Client: What surface does the binder cover on the target, enterobactin synthase component D from Hymenobacter?

Consultant: A patch of helices and loops, where aromatic and leucine side chains lie among lysines and arginines. Every structure and binding effect here is computed, not measured.

Client: The target sequence is: MPLHRLTAPLPDSPALLGLWHLTEPVEELLALLPAAAGYAELLPAGRDAQRPRQWLAGRALAHALLRELGAGPALIRNAPDTGQPLVVGPPGFGVSLSHSGEWVAALLTAHGRVGIDVEQVRPKARQLARKFLSDDELLDAGPDDVKHSLYWSAKETLYKLYSHRRLLFKEHLQLDPFELQAAGQLTGHLLPPDEAPSQHRLGYEQLPSGCVLTWTHSPALLR

The starting minibinder, 65 residues forming two helices joined by a loop, is: MSLEELEAIIEALLDAYSRMHDRVRRNFDDFDSLEAYYDLLASIEEIMAALYRMRRRVRAEMRRQ

Predicted structure:
């Protein structure tokens, strides 16, 4: 039950997508992880046990993906300035983590950059859509709460793929129109104000319990 | 104040607001303040957009000199 799915979302690339349906308490999740990695000392503080459980499940999932890709000894740490997860130990691995509700998601690659995002479908995404979506995106999304949450999730995924921050969701992250399906692909554009634009294919899927999942992998960055 | 100094201030503000945006996004699982989180993210986005507009004006003025 803890590992719900382990897939290779890009057939020509050594990238793995993992999903974890979180049911375990903190104590069980800690037991899945090497004590020498120091995760117990890094846990987020709080009154609610849900946040530490999601955090630990993300690391457990990332380690499962690393083992599947044949990586040597590794640790998951966070970049000091951005907070994004990093693989420490073996060179060249990229990782992205996300959690929402009972779902924890990870995407791991041996080459290049990744982004992943899981979101509960929320009316607030549609209510605030004009602040984060272009007019063309608003028209394409229409009155559909799932599609609005998916637009938000896809922009978050592109943001995570991009290594430099300061992107505006409305101006610098733009999505092409698409027909909503249970699972599919869409095209997204990174339009950083000081760099050349780039185009990326994203995968998406509707999950049980009213969640959406988006992901992307960029295997080659020459600079 | 020179145009270079003004641009440097705008750059520093963009960095600061971008870091705040990232911090808020990482803590969005607080269900009691979900509306507050989305409203705060939207406000930071609007501030950054204004800063980018100011930066464009400053850079245009710098090119005239």
């Amino acid at each position: 039950m803890p590992l719900h799915r382990l897939t290779a979302p890009l057939p020509d690339s050594p990238a793995l997508l993992g999903l974890w349906h979180l049911t375990e308490p903190v104590e069980e999740l800690l037991a899945l992880l090497p004590a020498a990695a120091g995760y117990a000392e890094l846990l987020p503080a709080g009154r609610d046990a849900q946040r530490p459980r999601q955090w630990l499940a993300g690391r457990a999932l990332a380690h499962a993906l690393l083992r599947e890709l044949g990586a040597g000894p590794a640790l998951i740490r966070n970049a000091p300035d951005t907070g994004q997860p990093l693989v420490v130990g073996p060179p060249g691995f990229g990782v992205s983590l996300s959690h929402s509700g009972e779902w924890v998601a990870a995407l791991l690659t041996a080459h290049g950059r990744v982004g992943i995002d899981v979101e509960q479908v929320r009316p607030k995404a549609r209510q605030l859509a004009r602040k984060f979506l272009s007019d063309d995106e608003l028209l394409d999304a229409g009155p559909d709460d799932v599609k609005h949450s998916l637009y938000w999730s896809a922009k978050e995924t592109l943001y995570k793929l991009y290594s430099h921050r300061r992107l505006l969701f409305k101006e610098h992250l733009q999505l092409d129109p698409f027909e909503l399906q249970a699972a599919g692909q869409l095209t997204g554009h990174l339009l950083p104000p000081d760099e050349a634009p780039s185009q990326h294919r994203l995968g998406y899927e509707q999950l049980p319990s009213g969640c959406v999942l988006t992901w992307t992998h960029s295997p080659a960055l020459l600079r | 104040m020179s145009l270079e100094e003004l641009e440097a201030i705008i750059e520093a503000l963009l960095d600061a607001y971008s870091r705040m945006h990232d911090r808020v996004r990482r803590n969005f699982d607080d269900f009691d303040s979900l509306e507050a989180y989305y409203d705060l993210l939207a406000s930071i986005e609007e501030i950054m957009a204004a800063l980018y507009r100011m930066r464009r004006r400053v850079r245009a003025e710098m090119r005239r000199q």

What does F28Y do in the binder's loop?

Consultant: Each design is compared with its parent, the best so far. Here F28 only grazes target R122, and the swap is predicted to be tolerated, with no real gain. The new hydroxyl hydrogen-bonds to R122, perhaps merely replacing water. The parent stays.

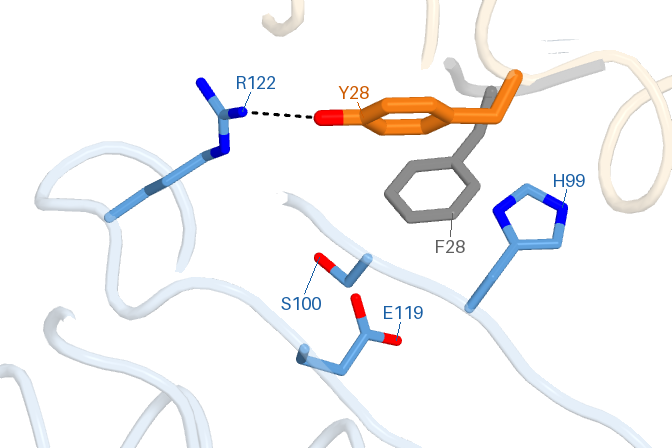
F28Y near target E119 and R122, with the old side chain gray, the new one orange and target residues blue. The close-ups each come from a single predicted structure, whose polar contacts are dashed; the text goes by what most predictions agree on, which may be fewer bonds.

Client: And F28E, at that same light contact with R122?

Consultant: It is predicted to be very damaging. Glutamate lands near target E119, so repulsion between the acids is a likely cause.

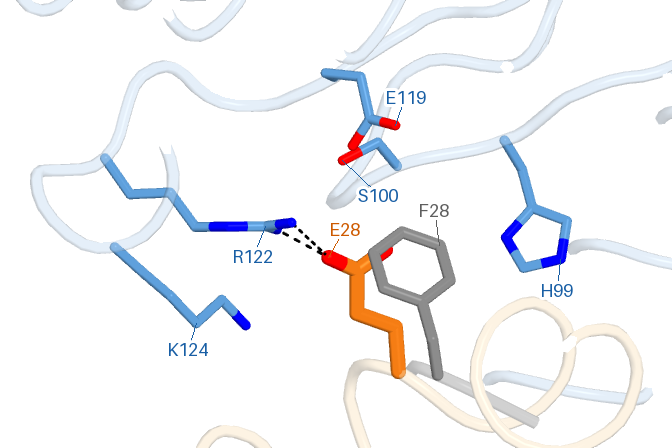
F28E beside target H99, E119 and R122.

Client: What about E11A, F28L and E45D together?

Consultant: E11, in helix 1, salt-bridges target R166, and F28 brushes R122. E45, in helix 2, rests against target F132, L168 and F169 and hydrogen-bonds to the backbone of F169 and K170. This design is predicted to bind much more weakly. All three replacements make faint contact at most, probably for lack of reach, though their effects cannot be separated.

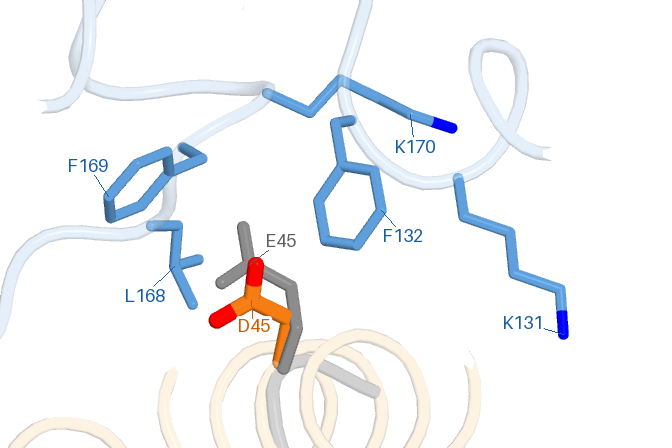
E45D with target F132, L168, F169 and K170.

Client: How do F28M, Y38F and Y52F fare?

Consultant: F28 skims target R122. In helix 2, Y38 touches target K124, L128 and W152, while Y52 meets L168, H172 and P193 and hydrogen-bonds to the R166 backbone. The calculation strongly disfavors the combination. M28 reaches W152, F38 trades K124 for K131 and F132, and F52 keeps only H172 and P193. The binder shifts, which may matter more than any single contact.

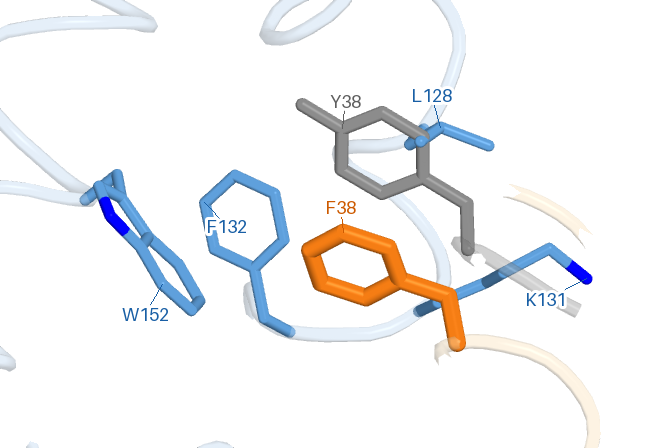
Y38F among target L128, F132 and W152, with the old binder overlaid on the new pose.

Client: And R25K, R26K and Y52W?

Consultant: In helix 1, R25 pairs with target E156 and leans on Y159, while R26 contacts T82 and G83. Y52 sits by target L168, H172 and P193. These swaps are predicted to impair binding severely. The lysines keep the polar links but lose Y159 and G83, and W52 adds packing against R166. Arginine's broad, flat tip may be missed, or tryptophan may be too bulky.

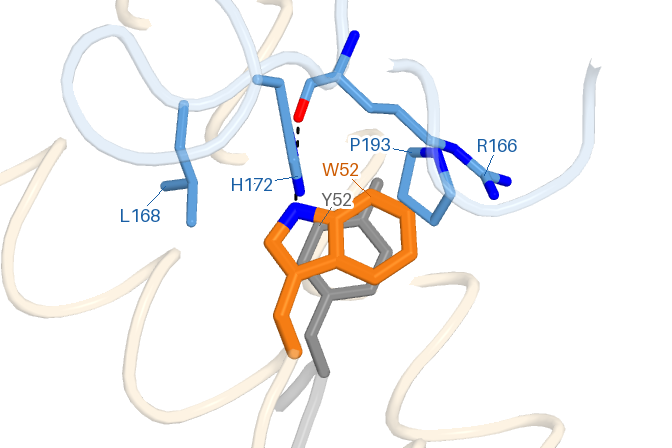
Y52W against target R166, L168, H172 and P193.

Client: What happens with R55L in helix 2?

Consultant: R55 forms a salt bridge with target D194 but lies near the positive R166. The design is predicted to bind more weakly. Leucine finds no lasting contact, suggesting that the bridge outweighs the repulsion.

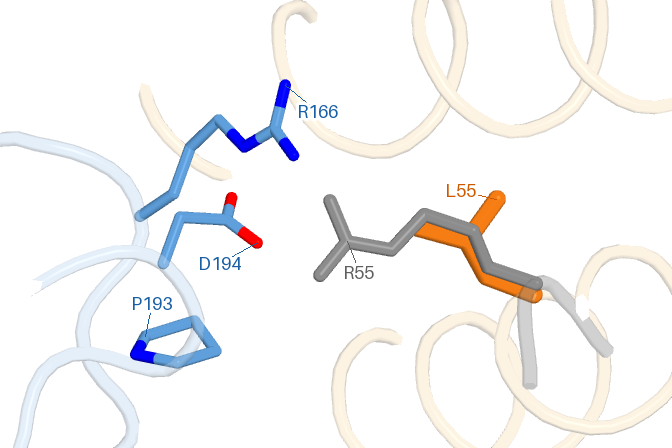
R55L near target R166 and D194.

Client: Suppose S18D accompanies Y38F and Y52F?

Consultant: S18, in helix 1, hydrogen-bonds to the target's R166 backbone, as does Y52, and Y38 contacts K124, L128 and W152. The set is disfavored by the calculation. D18 gains salt bridges to R165 and R166, and F38 reaches F132, but F52 loses R166 and L168. The binder also moves, breaking hydrogen bonds to target Y159 and T82, which may cost more than the new bridges repay.

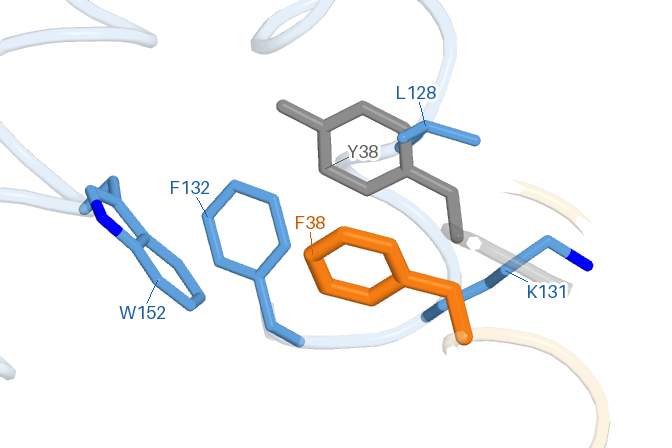
Y38F by target K131, F132 and W152, with the old binder superimposed on the new pose.

Client: What of E35Y?

Consultant: E35, early in helix 2, lies against target K124. The swap is predicted to be highly damaging. Tyrosine adds contact with L128, but the binder repositions, and its D22 and R25 let go of target Y159. The ring may not fit the original arrangement.

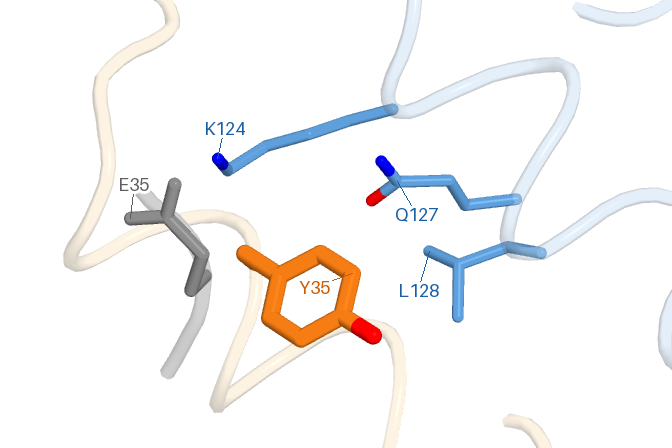
E35Y beside target K124, Q127 and L128.

Client: And Y38W, where tyrosine meets target K124, L128 and W152?

Consultant: Much weaker binding is predicted. Tryptophan contacts L128, F132 and W152, but the pose changes and binder D22 loses its hydrogen bond to target Y159. The double ring is probably too large here.

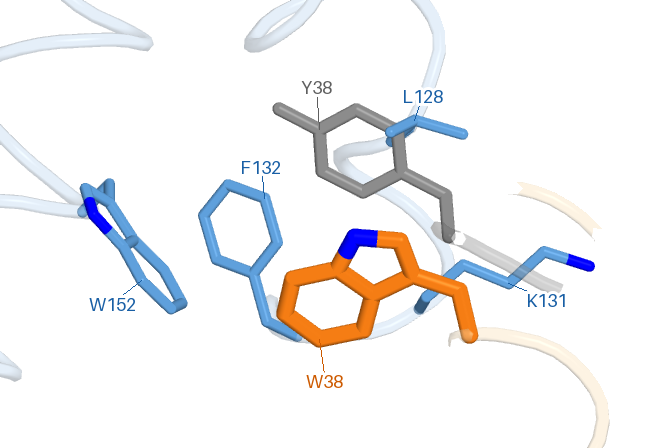
Y38W among target L128, F132 and W152, with the old binder laid over the new pose.

Client: How about L14F, D29N and F31M?

Consultant: L14, in helix 1, rests on target R166. In the loop, D29 grazes target R51, Q54 and H99, and F31 has no stable partner. The trio is predicted to impair binding greatly. F14 extends to L167 and L168, N29 hydrogen-bonds to D48 and Q54, and M31 meets K124, A125 and W152. Yet binder S18 and D22 lose their hydrogen bonds, possibly a poor exchange.

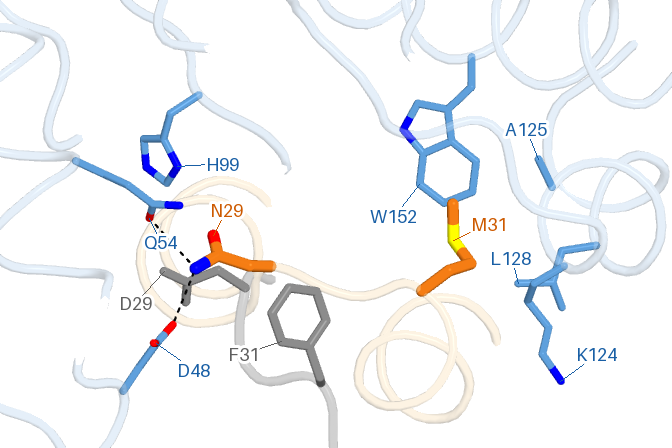
D29N and F31M with target D48, Q54, K124 and W152.

Client: What does Y38F do alone?

Consultant: Y38 starts against target K124, L128 and W152. Removing its hydroxyl is predicted to improve binding, and this design becomes the parent. F38 leaves K124 and settles against L128, F132 and W152. That hydrophobic patch seems to suit a plain ring without tryptophan's bulk, a benefit hidden in the earlier combinations.

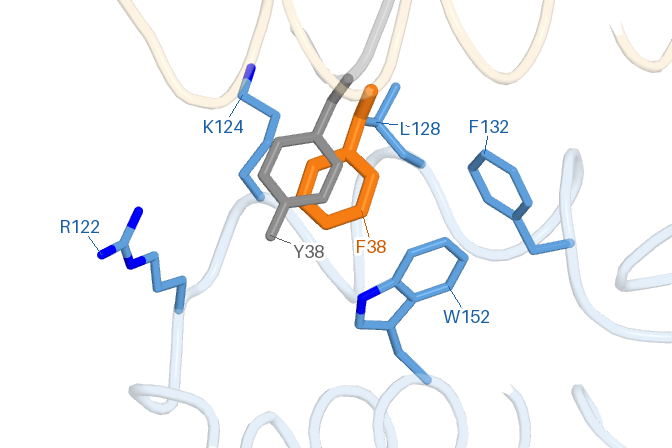
Y38F with target K124, L128, F132 and W152.

Client: With F38 in place, what about L14E?

Consultant: In this parent, L14 only brushes target R166. The swap is strongly disfavored by the calculation. No reliable bound arrangement emerges, so contacts cannot explain why an acid beside an arginine fares so poorly.

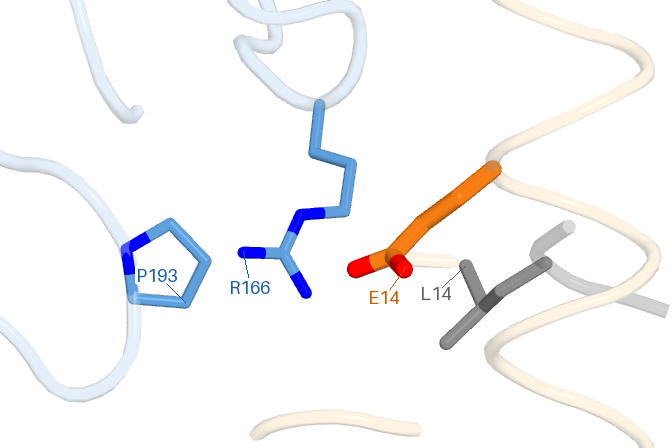
L14E near target R166 and P193.

Client: And H21W, E35Q and D39M?

Consultant: H21, in helix 1, touches target Y159 and F169. In helix 2, E35 salt-bridges target K124, and D39 has no consistent contact. Together the swaps are predicted to be very damaging. W21 lies against F132, W152 and F169, while Q35 and M39 hardly engage. Removing two acids near the target's lysines may contribute, as may the larger ring.

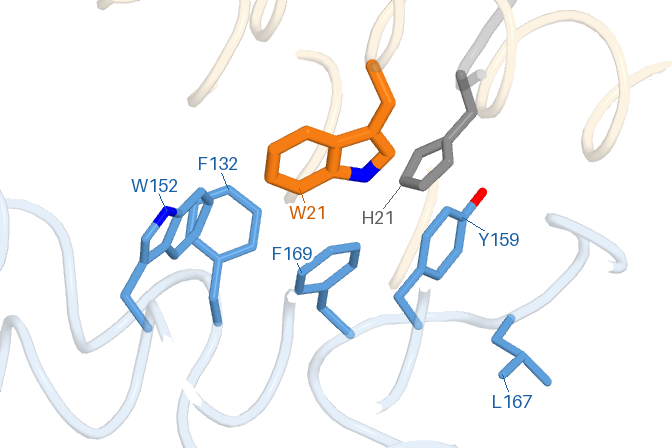
H21W among target F132, W152, Y159 and F169.

Client: What does L41W bring?

Consultant: L41, in helix 2, contacts target F132 and W152. The swap is predicted to be neutral, so the parent stays. Tryptophan adds K131 and F169, but binder R25 loses F169 and E45 loses F132, so the changes may cancel.

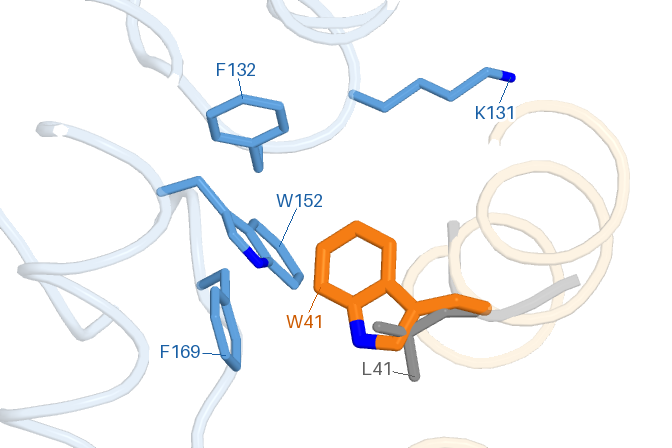
L41W with target K131, F132, W152 and F169.

Client: How about D30E, L41F and Y52F?

Consultant: D30, in the loop, skims target G46 and R47. L41 touches F132 and W152, and Y52 holds the R166 backbone alongside L168, H172 and P193. This design is predicted to bind more tightly and becomes the parent. E30 has no persistent partner, F41 meets W152 and F169, and F52 keeps its neighbors, replacing the R166 hydrogen bond with packing. Binder Y37 also reaches W152. Better nonpolar fit is plausible, but no single swap can take the credit.

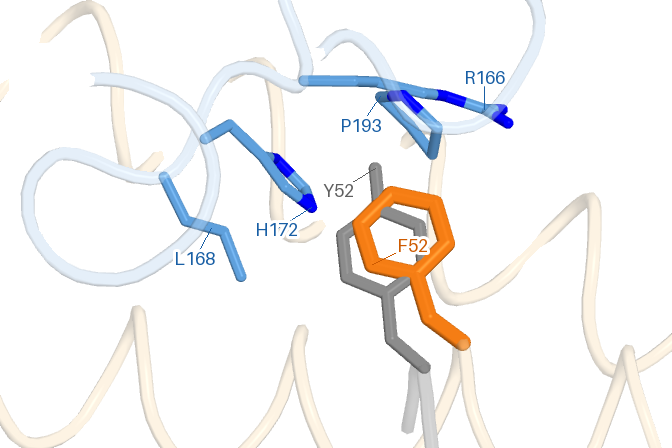
Y52F against target R166, L168, H172 and P193.

Client: And D22F, D39N and E45Q on that parent?

Consultant: D22, in helix 1, hydrogen-bonds to target Y159 and touches R165. D39 now pairs with K131, and E45 holds the F169 backbone. The design is predicted to impair binding. F22 contacts T82 instead, N39 keeps only a hydrogen bond to K131, and Q45 bonds to the L167 and F169 backbone. Losing three negative charges against a basic surface probably hurts.

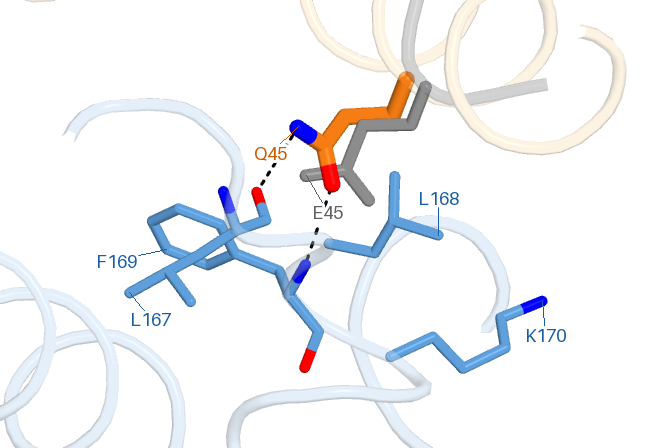
E45Q beside target L167, L168 and F169.

Client: Which design comes out best overall?

Consultant: The one carrying D30E, Y38F, L41F and Y52F, which has a confidently modelled interface and is predicted to bind more tightly than the start.

Its sequence is: MSLEELEAIIEALLDAYSRMHDRVRRNFDEFDSLEAYFDLFASIEEIMAALFRMRRRVRAEMRRQ

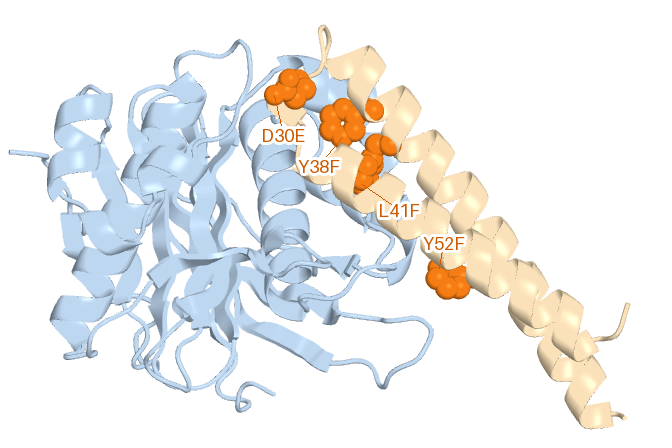
The final complex, with the target pale blue, the binder pale orange and side chains that differ from the start as orange spheres.

Client: So what does this target want from a binder?

Consultant: The predictions favor plain aromatic rings along helix 2: position 38 against target L128, F132 and W152, position 41 against W152 and F169, and position 52 against L168, H172 and P193. Only F38 shows its benefit alone; F41 and F52 are favored as a group with E30.

Around those rings, they favor keeping the polar network. That means binder acids at 11 and 15 for target R166 and R165, D22 for Y159, and acids at 35 and 39 near the lysines. It also means E45 reaching the target's F169 backbone, R25 pairing with E156, and R55 and R59 pairing with D194. Much of this rests on grouped swaps or modelled contacts alone.

They disfavor glutamate at binder positions 14 and 28, tyrosine at 35, tryptophan at 38 and leucine at 55. Added contacts that come with a displaced binder also fare poorly, so the predictions favor side chains that fit the existing pose.